Q: The target is a putative nickel-responsive regulator from Burkholderiaceae.

Target sequence: MRAMLWWCQDAIPAKRIGDMQRITITIDDFLLATLDDTMKRRAYSSRSEALRDILRAHRSKELLADAHAQCVGTLTIVFEHGVRELAQRLSDAYHEQHALIVSSSRIYLDHDNCLEALVLRGEVDTIQQFAWSLASQRGVRNSNLHLMPLMKESAPPHEHLHV

Starting minibinder sequence: SVPVDLYFTREELRELFDDHIGLLSAVGYDPDRIADYQRRYGQAVADGDDAASEQTAEEAAETAIPLLAEEMRRN

Predicted starting complex, target first:
């Protein structure tokens, strides 16, 4: 089976082994299968990269489970600009939640449709509710929200923020 | 479950360790145990003690991996 052969083989060139640290960990069968799938799709050059990507993805998911966690995100919506009062309702919603909006861009896709791209920052729940309020408007054809948690730094308070 | 040997540069091992600690913190694992892992790992690196840094990283991974697997099965 390809998964067993991959993990049983040393992916590191022999000339670099002298500089390397080695650890042995027990990996659950389900996680091992996930690593194999990830390796197939993404052509990783090292085992550590694949495992780190999986850990980071799940860390992000756990952090975003906190409704009050600070995050940044992107919201894209596609809407029919000719729908009665839709452009005004979107504009009113943006104004009402202006503190969430870092930036916005509107792209005219064709005669009937616009794409709006927003960069957002705030609490998870607040951003999700805002995105849902826009997505539920009549005339909004599609929407996509992607969130990234803001990671805490060991820096003095109020000095700067990091993503 | 299967034991797997993984090879890392010192920088890669540190990054892997930090990622395991990050997951433990995110799931609300015991903060005293997390601080102990971080202290032991930092001391091992300061001492140039590869065996100690490897052992600490292994212990953190063995703690984090079952929690990761449980979370993945729920979703």
């Amino acid at each position: 089976m390809r998964a067993m052969l991959w993990w049983c083989q040393d992916a590191i060139p022999a000339k670099r082994i002298g500089d390397m640290q080695r650890i042995t960990i027990t990996i659950d069968d389900f996680l091992l299968a996930t690593l194999d799938d990830t390796m197939k799709r993404r052509a990783y050059s090292s085992r550590s990269e694949a495992l780190r990507d999986i850990l980071r993805a799940h860390r992000s998911k756990e952090l975003l489970a906190d409704a009050h966690a600070q995050c940044v995100g992107t919201l894209t919506i596609v809407f029919e600009h000719g729908v009665r009062e839709l452009a005004q309702r979107l504009s009113d919603a943006y104004h009402e939640q202006h503190a969430l909006i870092v930036s916005s861009s509107r792209i005219y896709l064709d005669h009937d449709n616009c794409l709006e791209a927003l960069v957002l920052r705030g609490e998870v729940d607040t951003i999700q509710q805002f995105a849902w309020s826009l997505a539920s408007q009549r005339g909004v054809r599609n929407s996509n929200l992607h969130l990234m948690p803001l990671m805490k730094e060991s820096a003095p308070p109020h000095e700067h923020l990091h993503v | 479950s299967v034991p797997v040997d993984l090879y890392f540069t010192r920088e890669e091992l540190r990054e892997l360790f930090d990622d395991h600690i990050g997951l433990l913190s995110a799931v609300g694992y015991d903060p005293d145990r997390i601080a102990d892992y971080q202290r032991r790992y930092g001391q091992a690196v300061a001492d140039g003690d590869d065996a100690a840094s490897e052992q600490t990283a292994e212990e953190a991974a063995e703690t984090a991996i079952p929690l990761l697997a449980e979370e993945m099965r729920r979703n």

A: Every structure and binding outcome here is computed rather than measured.

Q: How does the binder edit D5Q affect the thermodynamic favourability of binding?

A: It is predicted to be essentially unaffected, so the starting design remains the parent, the design each step builds on. In the binder's strand, D5 forms a salt bridge with target R22 and a hydrogen bond with target T24. Neutral Q5 loses both but still rests against R22, which suggests that neither bond is essential.

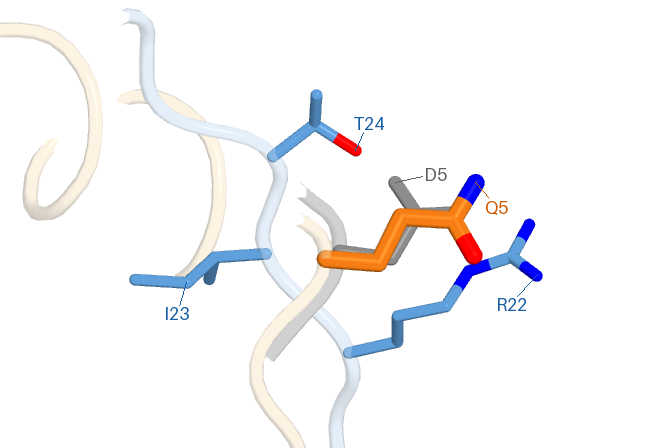
D5Q, with the old side chain in gray, the new one in orange, and target R22, I23 and T24 in blue. Only one of the repeated predictions is pictured each time, with dashes for its possible hydrogen bonds; the discussion ignores those that don't recur across predictions.

Q: Before I order V4A with I65V, does the pair hurt binding?

A: Yes, predicted binding suffers, and the parent stays. In the strand, A4 keeps the backbone hydrogen bond to target I25 but loses valine's contact with target I27. In helix 3, I65 lies against target I25 and L31, which V65 only grazes. Thinner hydrophobic packing is the likely cost, though either edit could be responsible.

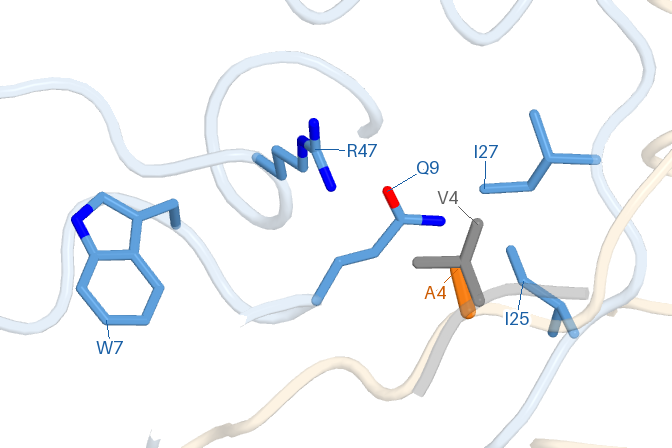
V4A beside target I25, I27 and R47.

Q: Tell me plainly whether F8Q with E58L helps or harms binding.

A: It harms predicted binding severely, and both edits are dropped. The parent's F8 pairs its backbone with target Q21 and sets its ring against target I23 and S48. E58, in helix 3, touches target I23 and T24 and hydrogen-bonds to the T24 backbone. The variant cannot be placed reliably on the target, so its contacts are unknown, and this step cannot separate the two edits.

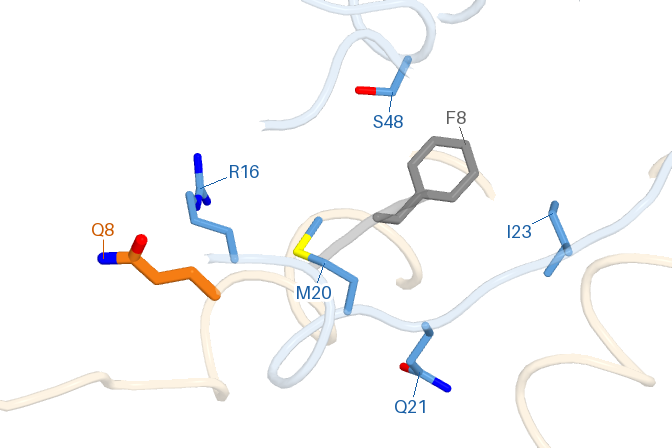
F8Q laid onto the parent's pose, near target Q21, I23 and S48.

Q: Do D19E and E62N together reduce how well the binder holds on?

A: No, the modelled hold is about the same, and the parent stays. In helix 1, D19 forms salt bridges with target R52 and R56; E19 touches both but bridges only to R56. In helix 3, N62 keeps the hydrogen bond to the target's T26 backbone and trades the one to its side chain for one to the T24 backbone. These exchanges may roughly cancel.

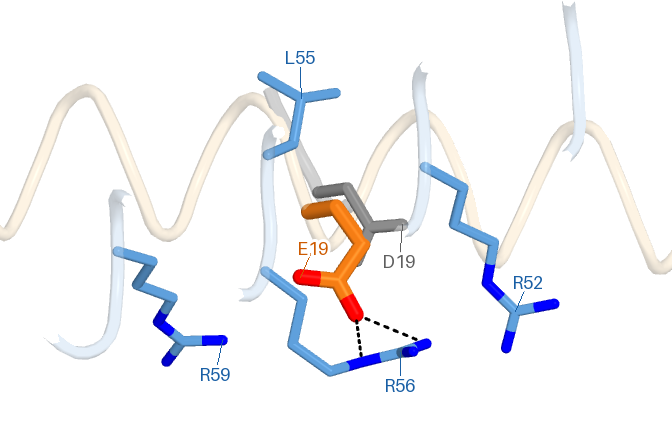
D19E with target R52, L55 and R56.

Q: Suppose someone swaps in L13I and E71Q. Is that an upgrade?

A: No, a predicted downgrade, so neither is kept. In helix 1, I13 touches target Q21 and I23 just as leucine does. In helix 3, Q71 removes a negative charge near target E62 and meets target H58. Those contacts do not explain the loss. Elsewhere, binder R10 and D50 lose interactions with target Q21, and binder D19 loses its bridge to target R52, perhaps reflecting a shift in the fit.

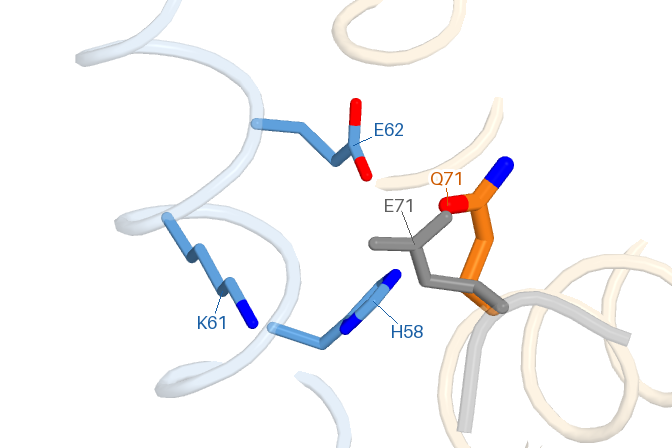
E71Q with target H58, K61 and E62.

Q: What does A69K do to the favourability of binding?

A: The computed favourability hardly moves, and the parent stays. A69, in helix 3, only brushes target D28, whereas lysine rests against it, though without a salt bridge. Binder E62 meanwhile loses its packing against target I25 and T26, which may offset any gain.

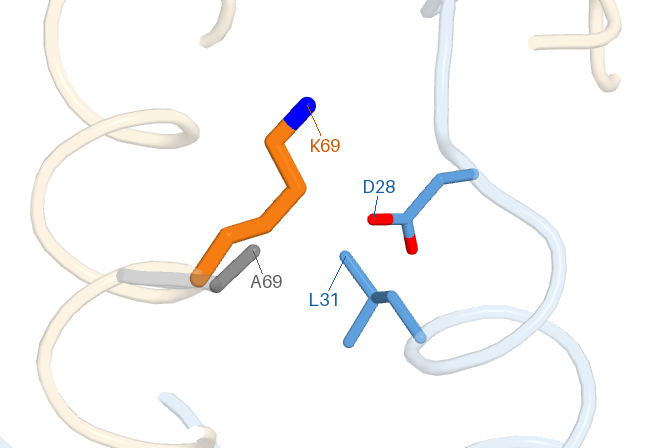
A69K beside target D28 and L31.

Q: Before L6E with E58F goes on the order sheet, does it hurt binding?

A: Yes, predicted binding suffers greatly, and the pair is discarded. The strand's L6 pairs with the backbone of target I23 and nestles against target I25 and R47. The variant has no dependable bound structure. A charge in that largely hydrophobic spot could be costly, as could a bulky ring replacing E58 beside the target strand.

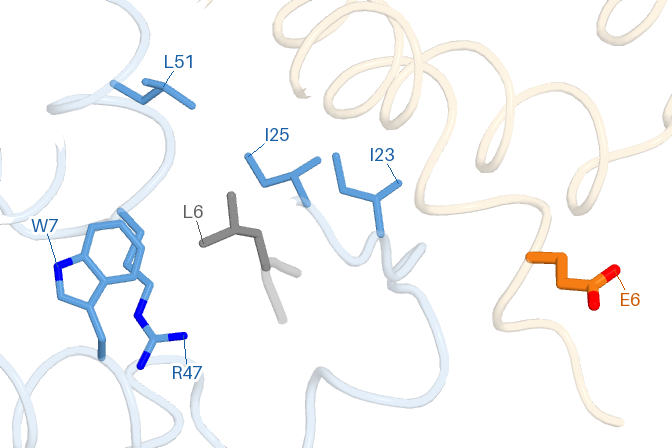
L6E laid onto the parent's pose, near target I23, I25 and R47.

Q: Does S1N help or harm?

A: Neither, really, in the prediction, so the parent is unchanged. At the binder's N-terminus, serine skims the target from T26 to D29. Asparagine makes fuller contact with T26 and D28, but contacts at a chain end, which is often mobile, may be worth little.

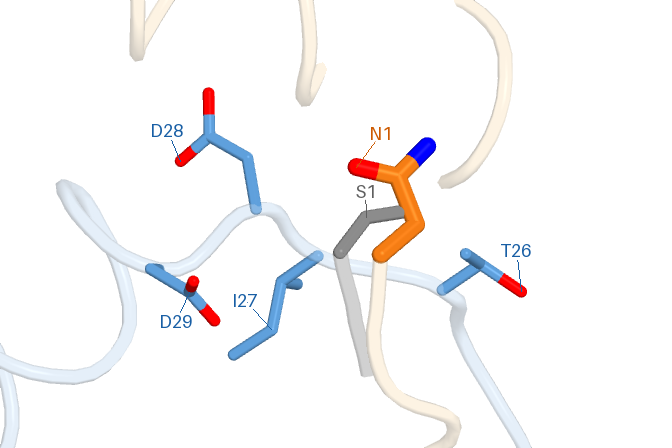
S1N with target T26, I27, D28 and D29.

Q: Does E58Y alone loosen the binder's hold?

A: Yes, the expected hold is reduced, and E58 stays. Glutamate fits against target I23 and T24 and bonds to the latter's backbone, while the tyrosine variant has no trustworthy placement. A large, rigid ring may fit poorly where helix 3 meets the target strand.

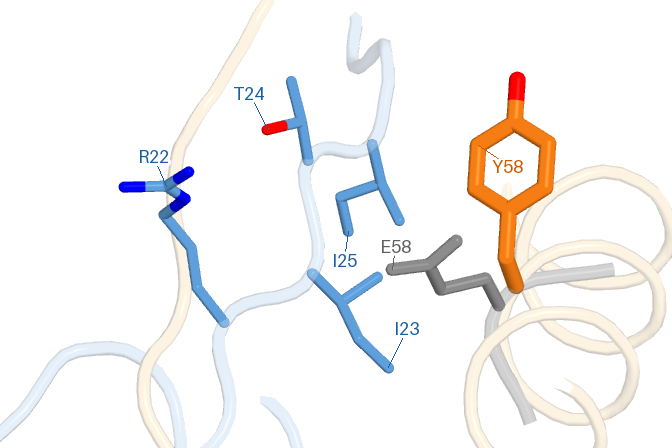
E58Y with target I23, T24 and I25.

Q: Would swapping in D5F and E58D be an upgrade?

A: No, it is a computed downgrade and is set aside. F5 cannot make aspartate's polar bonds to target R22 and T24, and D58 has less reach than glutamate toward the T24 backbone. The bound arrangement is too uncertain to show new contacts. Since D5Q loses the same bonds harmlessly, the ring at 5 or the shorter acid at 58 is a likelier cause.

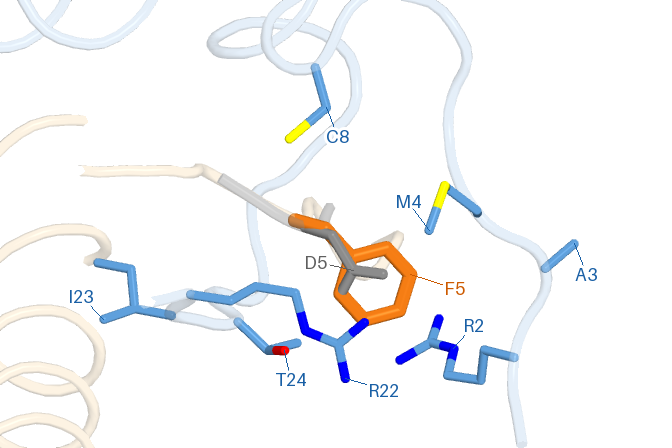
D5F with target R22, I23 and T24.

Q: How is the favourability of binding affected by E58T?

A: It is predicted to stay about level, and the parent is retained. Threonine only grazes target I23, T24 and I25, without glutamate's hydrogen bond to the T24 backbone. That bond therefore seems dispensable, and tyrosine's trouble looks more like a matter of shape.

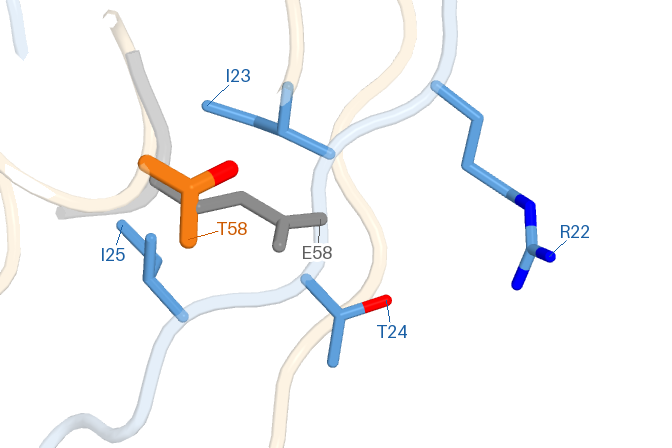
E58T with target I23, T24 and I25.

Q: Before I order A69E, does it hurt binding?

A: No, it actually helps predicted binding, and this variant becomes the parent. Where alanine scarcely reaches target D28, glutamate lies against target I27, D28 and L31 and hydrogen-bonds to the D28 backbone. That apparently outweighs both the nearby like charge of D28 and binder E62's lost packing against target I25 and T26. Lysine's side chain cannot accept such a bond, which may be why A69K brings no gain.

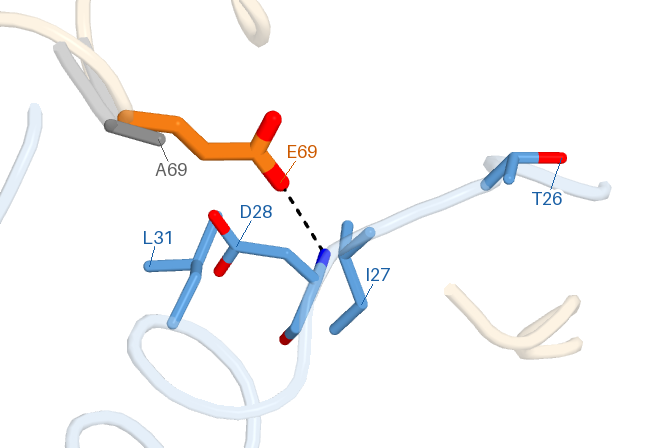
A69E with target I27, D28 and L31.

Q: Tell me plainly whether F8Q alone helps or harms.

A: It harms modelled binding severely, so F8 stays. Without the ring that covers target I23 and S48, no reliable complex emerges. Glutamine could in principle make the same backbone bond to target Q21, so the large hydrophobic side chain is probably what matters. This edit could account for the earlier result with E58L, though that does not show E58L to be harmless.

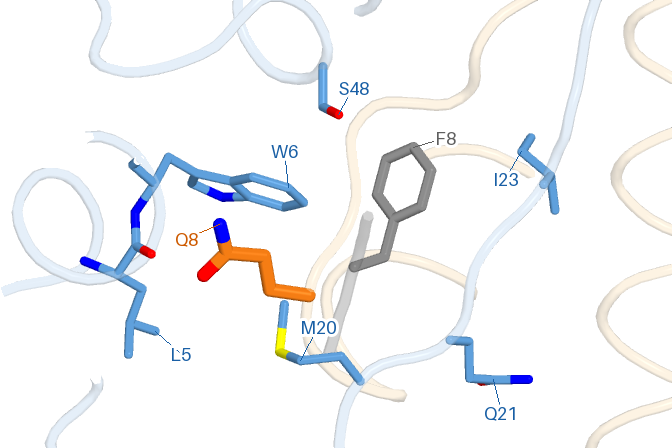
F8Q laid onto the parent's pose, near target M20, Q21, I23 and S48.

Q: Do V4I and A26E reduce the hold on the target?

A: No, the predicted hold is much the same, and neither is carried forward. I4 keeps valine's contacts and adds packing against target I25. In helix 1, E26 touches target R59 and L63 as alanine does, and adds a salt bridge to R59. Losses elsewhere may balance the gains, including binder D19's bridge to target R52 and binder E58's bond to target T24.

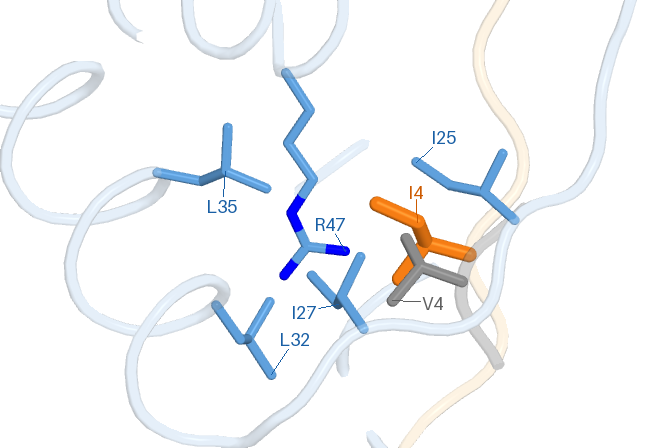
V4I with target I25, I27 and R47.

Q: Suppose someone swaps in H20V. Is that an upgrade?

A: Yes, a predicted upgrade, and it joins A69E in the parent. H20, in helix 1, rests against target L55, while valine hardly reaches it, so the local contact does not explain the gain. Elsewhere, binder L23, E62 and I65 pick up packing against target R59, I25 and I27, respectively. The smaller side chain may let the helices settle more comfortably.

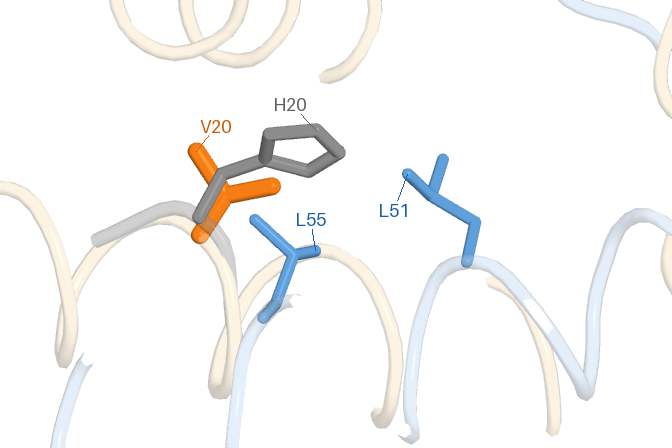
H20V with target L51 and L55.

Q: How does the binder edit E62D affect the favourability of binding?

A: It is essentially unaffected in the model, and the parent stays. Glutamate contacts target I25 and bonds to the target's T26 backbone, whereas the shorter aspartate only skims that strand. Together with the step containing E62N, this suggests a tolerant position.

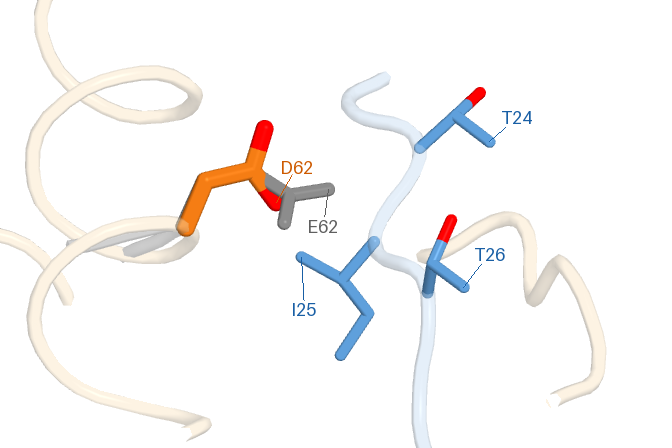
E62D with target T24, I25 and T26.

Q: Before I put E71H on the order sheet, does it hurt?

A: No, it is predicted to be essentially neutral, and the parent is unchanged. E71 forms a salt bridge with target K61 but sits near the negative target E62. Histidine gives up that bridge, relieves the repulsion and hydrogen-bonds to target H58 and E62, apparently an even trade.

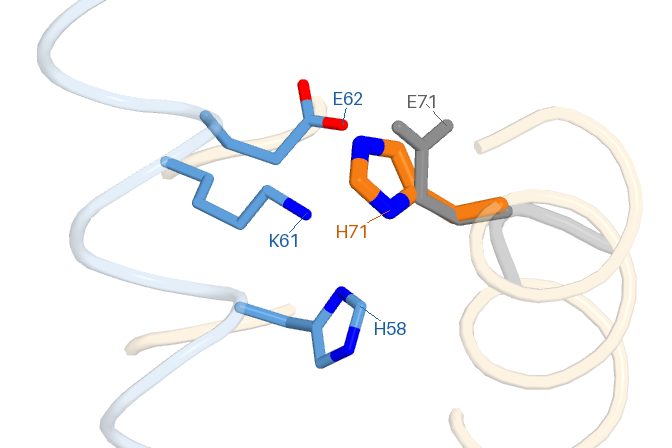
E71H with target H58, K61 and E62.

Q: Does S25A help or harm binding?

A: Neither, by the prediction, so the parent keeps serine. This helix 1 position makes no lasting contact with the target as either residue, which fits the lack of effect.

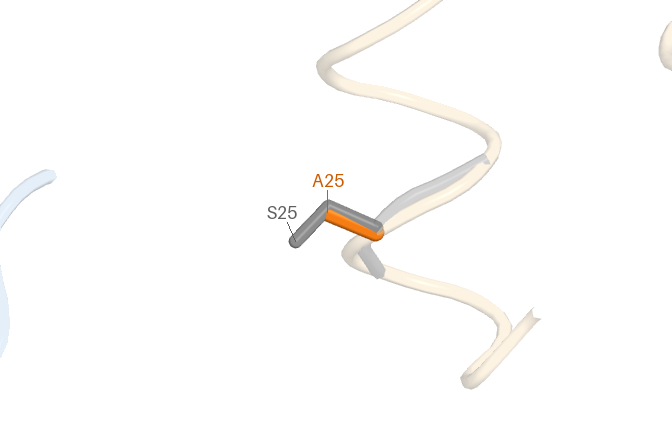
S25A, with no target residue close enough to be drawn.

Q: Does L23F combined with E71H reduce the binder's hold?

A: No, the predicted hold becomes firmer, and both edits enter the parent. In helix 1, L23 touches target H58 and R59, while F23 lies against target L55 and H58. H71 again replaces the bridge to target K61 with hydrogen bonds to target H58 and E62, and binder L68 gains contact with target L55. As E71H alone is neutral, the phenylalanine probably makes the difference, either by itself or together with histidine around H58.

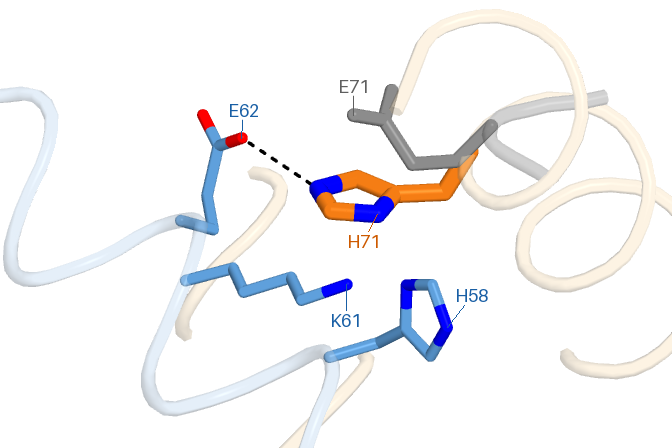
E71H in the variant that also carries L23F, with target H58, K61 and E62.

Q: Which design comes out best overall?

A: The one carrying H20V, L23F, A69E and E71H. It is predicted to bind far better than the start, and its interface is modelled with confidence.

Final sequence: SVPVDLYFTREELRELFDDVIGFLSAVGYDPDRIADYQRRYGQAVADGDDAASEQTAEEAAETAIPLLEEHMRRN

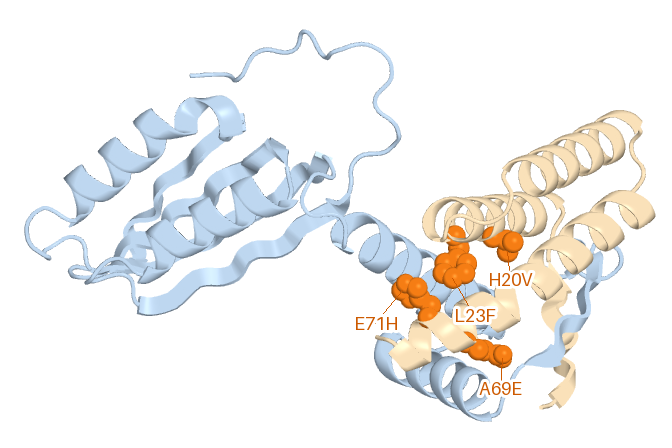
The whole final complex, with the target in pale blue, the binder in pale orange and the side chains that differ from the start as orange spheres.

Q: What does this target want from a binder?

A: The predictions favour a strand whose V2, V4, L6 and F8 pair backbones with target I27, I25, I23 and Q21. The clearest side-chain need is a large hydrophobic residue at 8. Nonpolar bulk at binder positions 4, 6 and 65 also looks useful, though that evidence comes from paired edits.

Against the target's helices, the favoured design sets hydrophobic F23, L68 and M72 on the surface formed by target L31, L55 and H58, with binder H71 hydrogen-bonding alongside and a compact valine at 20. Its acidic E15 and D19 meet target R52, with D19 also reaching R56. At the target's D28 loop, binder E69 accepts a backbone hydrogen bond while R73 supplies a salt bridge.

The predictions disfavour glutamine at binder position 8 and tyrosine at 58, and less certainly a charge at 6 or smaller side chains at 4 and 65. Positions 1, 5, 25 and 62 tolerate modest edits, and an extra contact or salt bridge does not by itself ensure better predicted binding.